The target was a DUF2285 domain-containing protein from Paracoccus.

Target sequence: MQRLPLIENREPAMAREFQDQPPAGDEPTSYDKEQLTLYLRLLDADRDGAGWQEAFEIIFGIDPSEHPERAEKVFTSHLDRAKWLASSGYLELLIAGRG

Starting minibinder sequence: SKEERLERFKKTLYWFYENMMKNAPEGLKDEAREAFIEILEEVKEDYADDEEAVEVIEDVIEDVQQ

Predicted structure:
Amino acid sequence: MQRLPLIENREPAMAREFQDQPPAGDEPTSYDKEQLTLYLRLLDADRDGAGWQEAFEIIFGIDPSEHPERAEKVFTSHLDRAKWLASSGYLELLIAGRG
Amino acid sequence: SKEERLERFKKTLYWFYENMMKNAPEGLKDEAREAFIEILEEVKEDYADDEEAVEVIEDVIEDVQQ
């Protein structure tokens, strides 16, 4: 059964870099804007029920078995951030901007 | 297949939109819709050379603006 992310993504014009964890904060950041496609692919994989190792390799392009504890931390922190953005993250800017 | 992956992606885009709209305060629904559109415009740039993905993204953008 195919459960993996929806579409292949080519790297944007610049090399795409990611951090082990998205920067902390209660508002969306420039990092979050750069990683919007990655976040959507993570949400798609999560909604599809894909195993995290398979999703990680496809989405991040790195073999998770080389550093499995680090890879899992990268995967879960970015998925958590994506879920926050989908539920409330962008509203924090809207709420803060209402003066 | 690519068609199946695009259809799943489209459903995920709607899921994302519905979550933003569900959680947006009543006075901010229009702003939340615009923020979603801006998100998809950014994502569309990542798929600029994939006409089918762009079409899916544009279809969702057009649909939420009705």

All structures and binding outcomes described here were computed, and none was measured.

## Mutant 1: E31A and D46S

Introducing E31A and D46S into the starting binder gave a large predicted loss. The binder's D46 had formed a salt bridge with target R16 and a hydrogen bond with target T37, and the uncharged serine kept only the T37 interaction. A31 scarcely reached target L94, against which the glutamate had rested. Either change could have been responsible, and the start remained the running best.

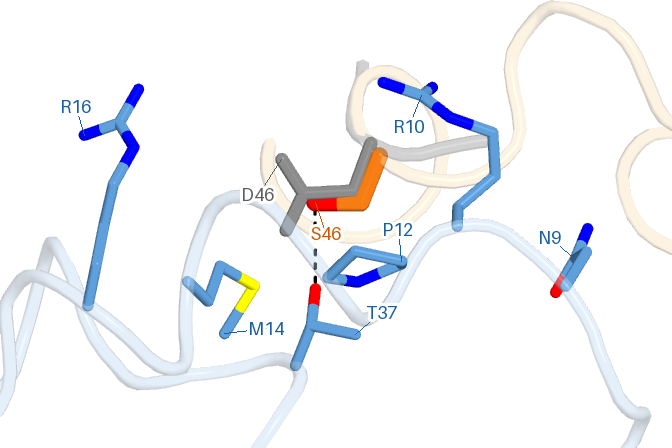
D46S near target R16 and T37, with the old side chain in gray, the new one in orange and target residues in blue. In every panel, a dashed line is a polar contact in that particular model; the text counts only contacts that most of the models share.

## Mutant 2: K11G

K11G was predicted to boost binding and became the running best. Lysine and glycine alike only grazed target R47 from the binder's first helix. Elsewhere, binder R5, L6 and P25 lost their packing against target L6, I7 and L91, respectively, so the contacts did not explain the gain.

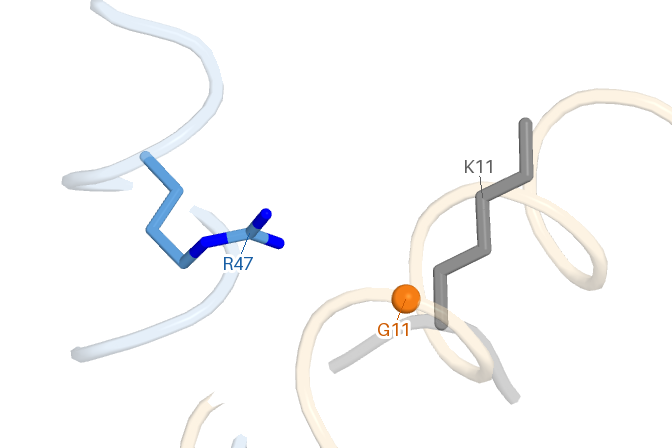
K11G beside target R47.

## Mutant 3: L6Y and L28M

The pair L6Y and L28M was disfavored by the calculation and was dropped. Binder Y6 picked up target I7, while M28 added target L94 to the leucine's contacts with I95 and R98. However, binder E42 lost its salt bridge and packing with target K33, which may have outweighed the added contact.

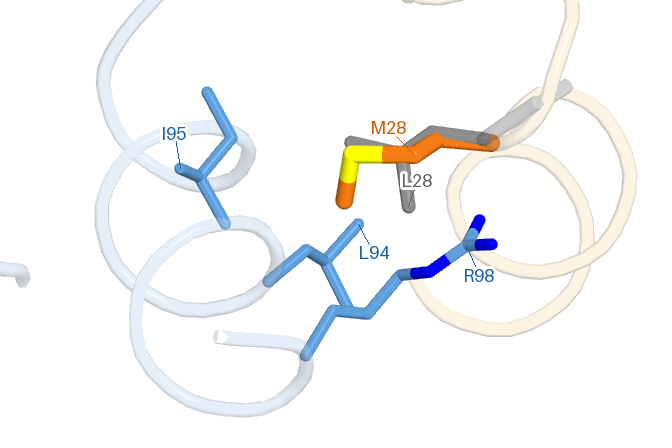
L28M with target L94, I95 and R98.

## Mutant 4: E31S and A35L

With E31S and A35L, predicted affinity rose, and both mutations joined K11G in the running best. A35, on the binder's second helix, had made no consistent contact, whereas leucine reached target Y90 and L94. S31 still lay against L94, and binder F16 also gained Y90, although the salt bridge from binder E42 to target K33 disappeared. Better coverage of a hydrophobic patch was a plausible cause, but neither mutation was tested alone.

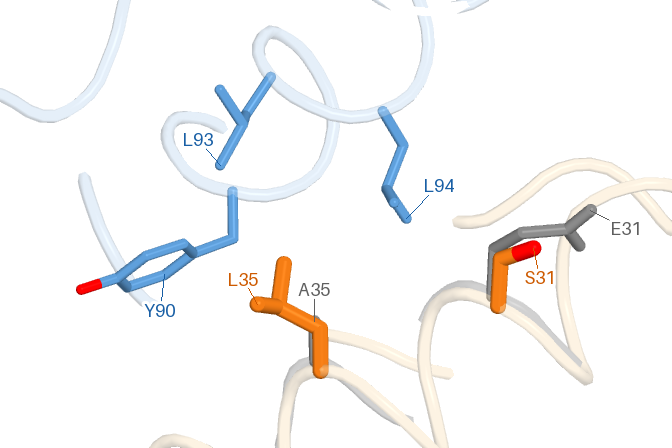
E31S and A35L with target Y90, L93 and L94.

## Mutant 5: N19Q and L28M

Combining N19Q with L28M brought a predicted loss, and neither was kept. Binder N19 had nestled against target A86, but the longer glutamine only brushed A86 and Y90. M28 exchanged target R98 for L94 and I95. Binder F16 also lost target L43 and L85, and the backbone hydrogen bond between binder M20 and target A86 vanished, suggesting a less snug fit of the first helix.

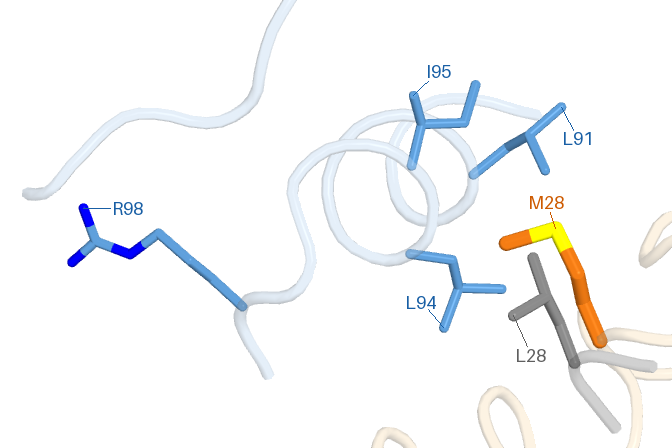
L28M among target L91, L94, I95 and R98.

## Mutant 6: R8Y and T12Y

R8Y and T12Y were predicted to diminish binding greatly and were discarded. Binder R8 had formed a salt bridge with target D48. Binder T12 had been tucked against target L43, D44 and R47, with hydrogen bonds to the latter two. The mutant could not be placed reliably on the target, so its contacts were unknown. A tyrosine ring may have been too bulky for the threonine's site.

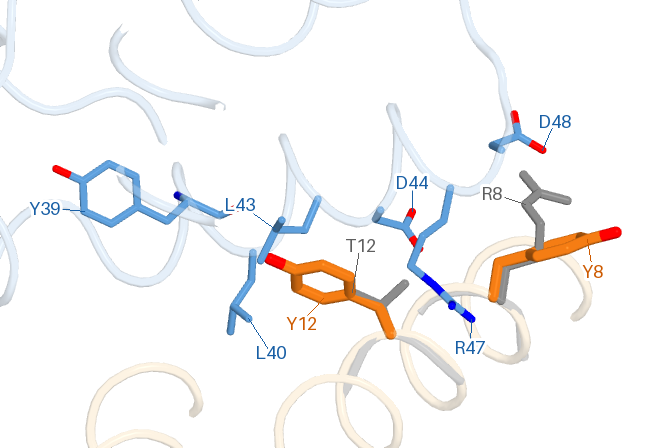
R8Y and T12Y laid onto the earlier design's pose, near target L43, D44, R47 and D48.

## Mutant 7: D46E

Predicted affinity fell with D46E, so aspartate stayed. Glutamate preserved the packing and hydrogen bond with target T37 but did not form the salt bridge to target R16. Since the charge was unchanged, the extra methylene probably put the carboxylate out of position to serve both partners.

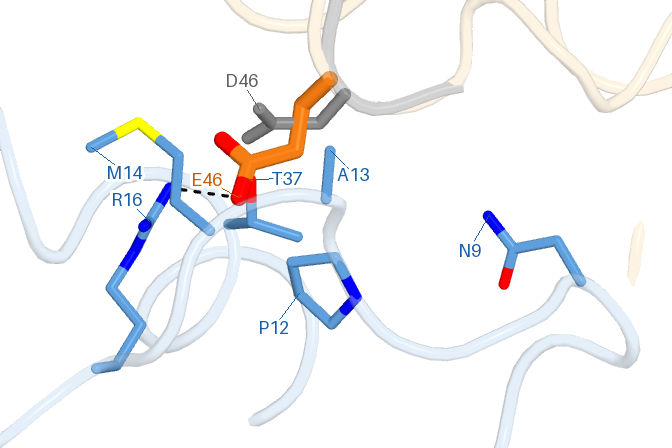
D46E near target R16 and T37.

## Mutant 8: T12I

On its own, T12I was strongly disfavored by the calculation and was not retained. No dependable binding arrangement emerged. Isoleucine shares threonine's branched shape but is larger and lacks the hydroxyl, so its side chain could not replace the hydrogen bonds to target D44 and R47. This pointed to a need for a small polar residue at binder position 12.

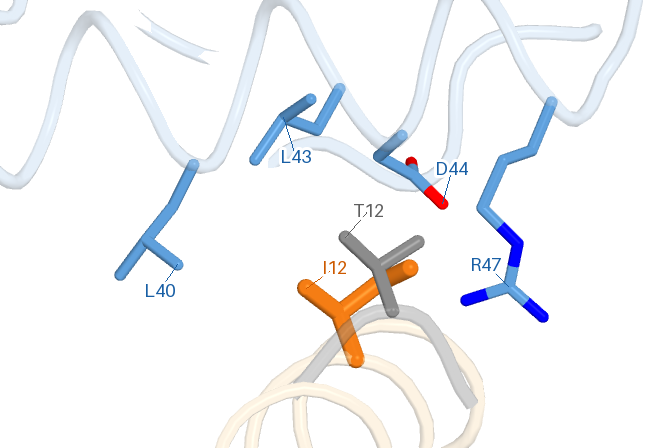
T12I with target L40, L43, D44 and R47.

## Mutant 9: L35F and A48S

L35F together with A48S was predicted to diminish binding, leaving the running best unchanged. Binder F35 kept target Y90 but traded L94 for L85. Packing around Y90 was rearranged, as binder F16 and I39 lost it and A32 gained it. Binder loop position 48 had no regular partner in either form, so the larger ring was the likelier cause, though it was not isolated.

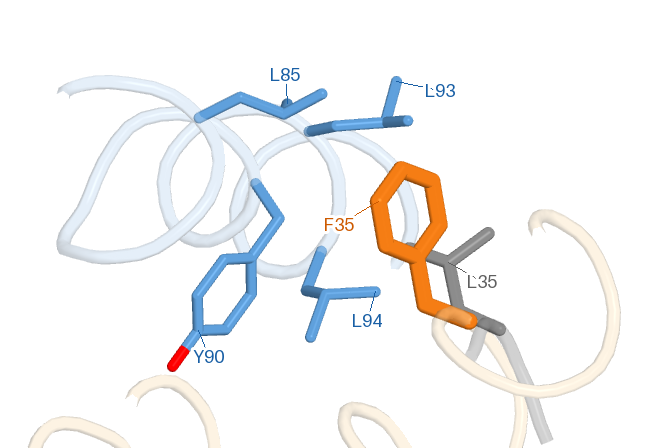
L35F among target L85, Y90, L93 and L94.

## Mutant 10: V43R

V43R produced a large predicted loss and was set aside. From the binder's second helix, valine had fitted against target L36 and L40. The arginine mutant yielded no trustworthy model of the complex. A long, charged side chain was probably hard to accommodate against two leucines, which offer nothing to compensate for burying a charge.

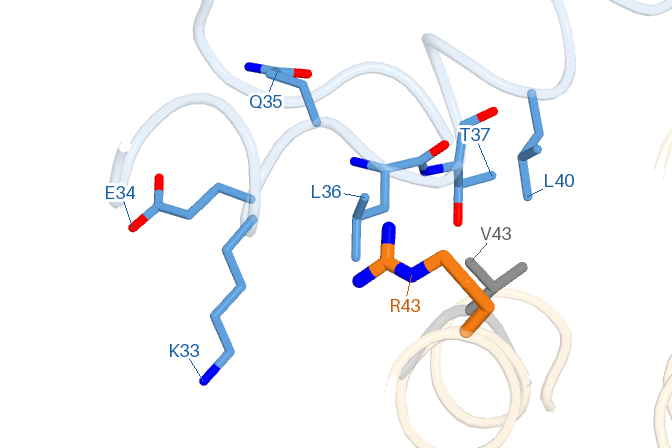
V43R laid onto the earlier design's pose, near target L36, T37 and L40.

## Mutant 11: A24F and V43A

When A24F was paired with V43A, predicted affinity fell sharply, and both were dropped. A24, in a binder loop, had only skimmed target L91, while V43 had covered target L36 and L40. The mutant's placement was too uncertain to assign contacts. Alanine may have left a gap beside the leucines, or phenylalanine may have crowded the loop.

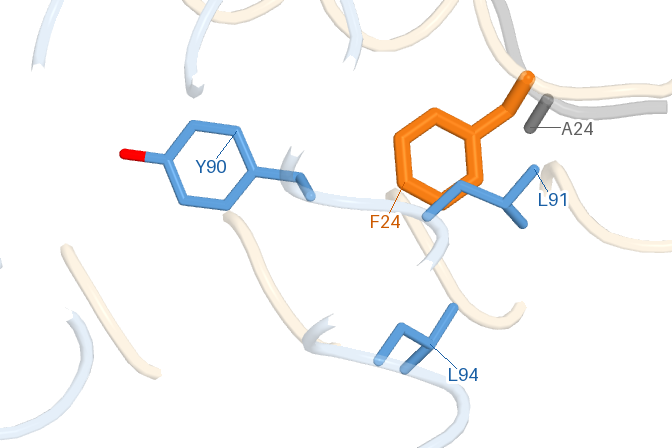
A24F near target Y90, L91 and L94.

## Mutant 12: K2R and L28M

The calculation strongly disfavored K2R with L28M, and the running best stood. Neither residue at binder position 2 engaged the target consistently. M28 again left target R98 for L94 and I95, while binder F16 lost target L43 and L85, and binder N19 lost target A86. L28M had now appeared in three disfavored mutants, which cast suspicion on it, although it always had a companion mutation.

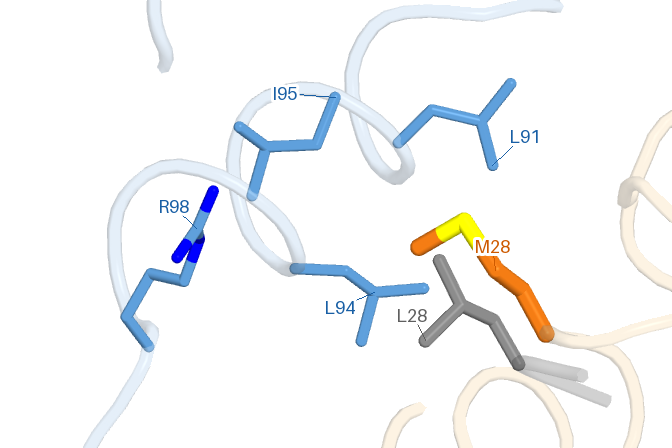
L28M beside target L91, L94, I95 and R98.

## Mutant 13: T12E and F16W

T12E and F16W led to a large predicted loss and were not kept. Binder T12 had hydrogen-bonded to target D44 and R47, and F16 had sat among target L40, L43, L85, A86 and Y90. No reliable complex was obtained for the mutant. Glutamate may have been repelled by D44, and tryptophan may have overfilled the hydrophobic site, but the two effects could not be separated.

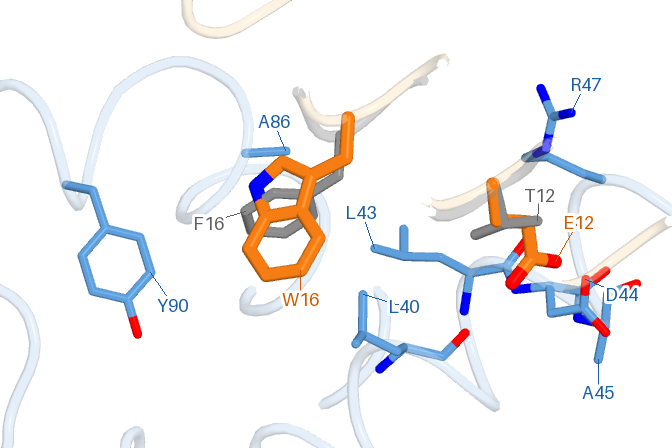
T12E and F16W laid onto the earlier design's pose, near target L40, L43, D44, R47, A86 and Y90.

## Mutant 14: Y47S

Y47S was predicted to diminish binding severely, so tyrosine remained. At the end of the binder's second helix, it had leaned on target T37, whereas serine found no lasting partner. Binder F9, T12 and W15 also lost packing with target D44, L43 and A86, respectively. New hydrogen bonds to target A86 and Y90 apparently did not compensate, and the ring may have helped to seat the whole binder.

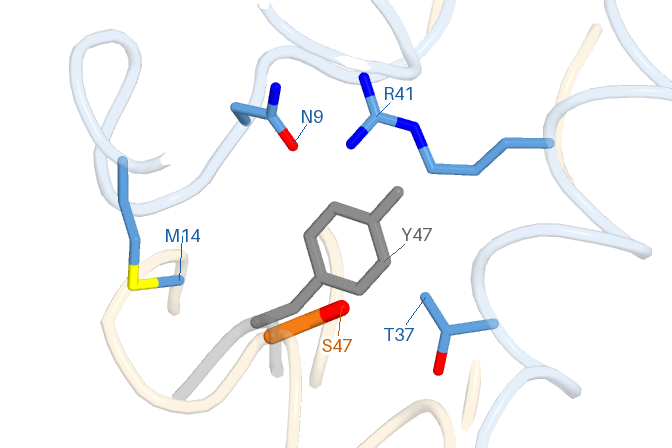
Y47S near target N9, M14, T37 and R41.

## Mutant 15: W15E and I39V

Predicted affinity fell steeply with W15E and I39V, and neither went forward. Binder W15 had spread across target L43, R47 and A86, and I39 had spanned target L36 and Y90. The calculation could not settle on a position for this mutant. Both mutations removed nonpolar surface, a likely cost even with the positive R47 available to the new glutamate.

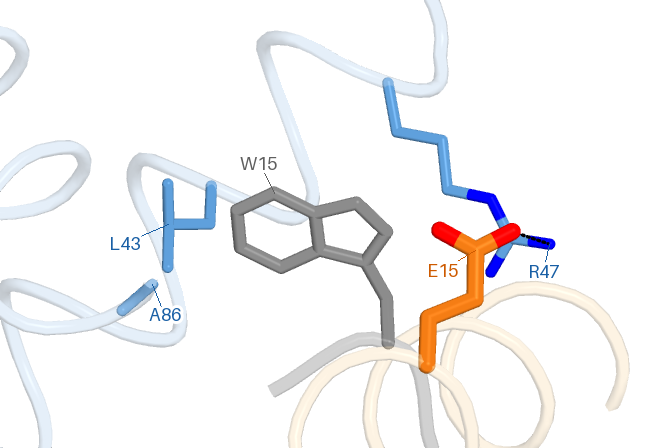
W15E with target L43, R47 and A86.

## Mutant 16: R5P and R8Q

R5P and R8Q gave a predicted gain, and this mutant became the running best. Binder R5 had lacked a consistent partner, while proline settled against target L6. Q8 still lay against target D48 but gave up the salt bridge. Binder E4 also formed a salt bridge with target R3, and binder F9 and Y47 gained target I7. A closer fit to the target's N-terminal loop may have explained the gain, though neither mutation could be credited alone.

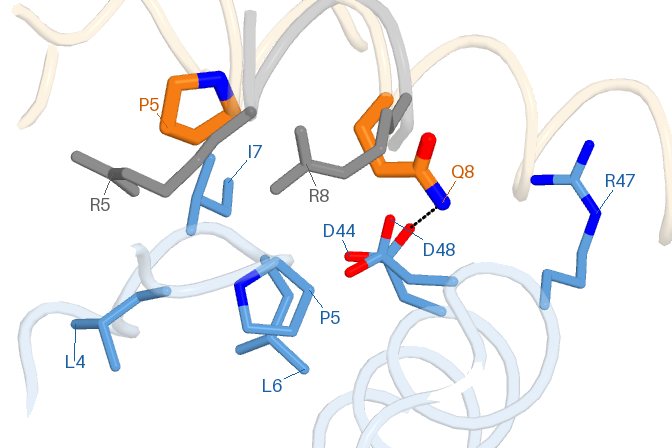
R5P and R8Q near target L6, I7 and D48.

## Mutant 17: D46K

D46K was heavily disfavored by the calculation and was discarded. Aspartate had held target R16 and T37 despite the nearby negative charge of target E11. Lysine made only glancing contact with target E34 and T37, and the salt bridge from binder E4 to target R3 was also lost. Reversing the charge probably turned the attraction to R16 into repulsion.

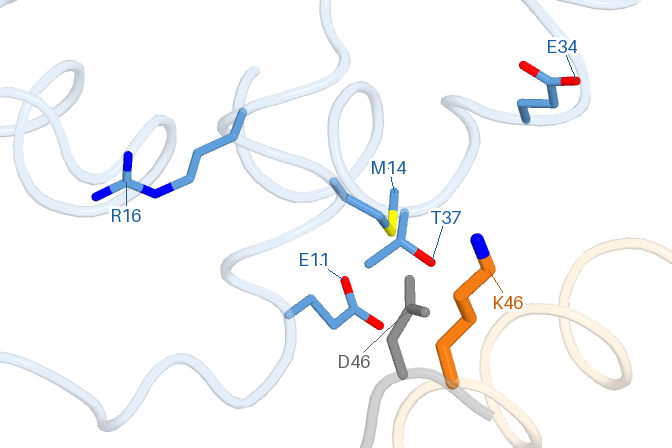
D46K among target E11, R16, E34 and T37.

## Mutant 18: L6P and S31D

L6P with S31D resulted in a predicted loss, and the running best was retained. Binder D31 kept target L94 and added a salt bridge to target R98. However, binder P6 lost the leucine's packing against target I7, and binder E4 parted from target R3. A second consecutive proline may have distorted the start of the first helix, although the mutations were not tested separately.

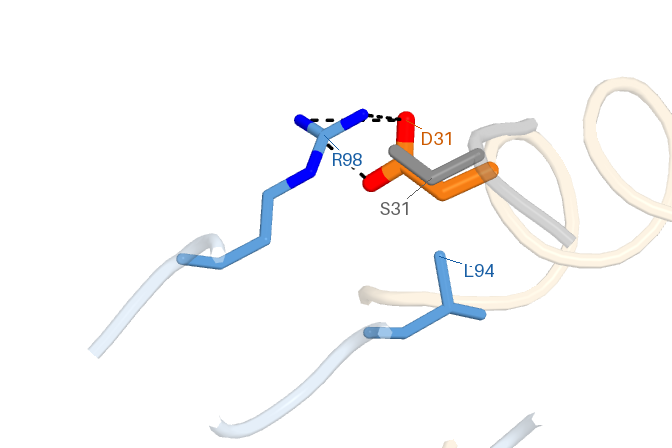
S31D with target L94 and R98.

## What the predictions favor

The best design overall was mutant 16, which carried R5P, R8Q, K11G, E31S and A35L and showed a large predicted gain over the start.

Final sequence: SKEEPLEQFKGTLYWFYENMMKNAPEGLKDSARELFIEILEEVKEDYADDEEAVEVIEDVIEDVQQ

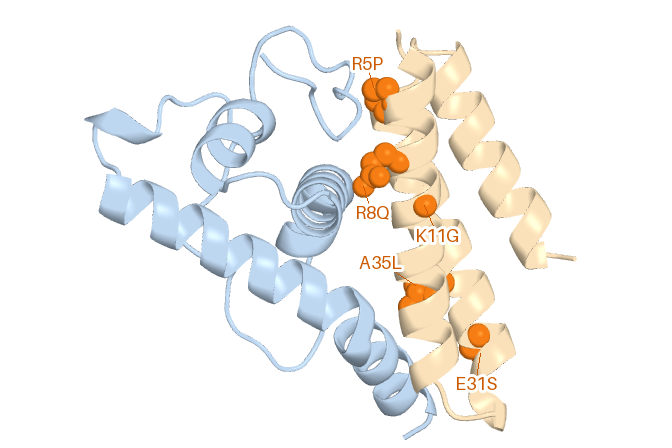
The whole final complex, with the target in pale blue, the binder in pale orange and side chains that differ from the start as orange spheres.

The predictions favor a binder whose two contacting helices cover the target's hydrophobic surface, from L36, L40 and L43 to A86, Y90 and L94. The first helix supplied aromatic F9, W15 and F16 along with L13, and the second supplied aliphatic L35, I39 and V43, followed by aromatic Y47. Single mutations supported a nonpolar residue at binder position 43 and a large one at 47. The case for the others rested on paired mutations or modelled contacts.

Two polar binder positions appeared especially selective. The predictions favor threonine at 12, hydrogen-bonded to target D44 and R47, and aspartate at 46, reaching both target R16 and T37. At the edge of the interface, contact with target R3, L6 and I7 accompanied a predicted gain, while the salt bridge to target D48 was dispensable.

The calculations argue against larger residues at binder position 12, a positive charge at 43, changes of length or charge at 46, and trimming Y47 to serine. Less directly, they disfavor methionine at 28, greater bulk at 16 or 35, proline at 6 and loss of the ring at 15. Added contacts at the margins did not ensure a predicted gain when established ones were lost.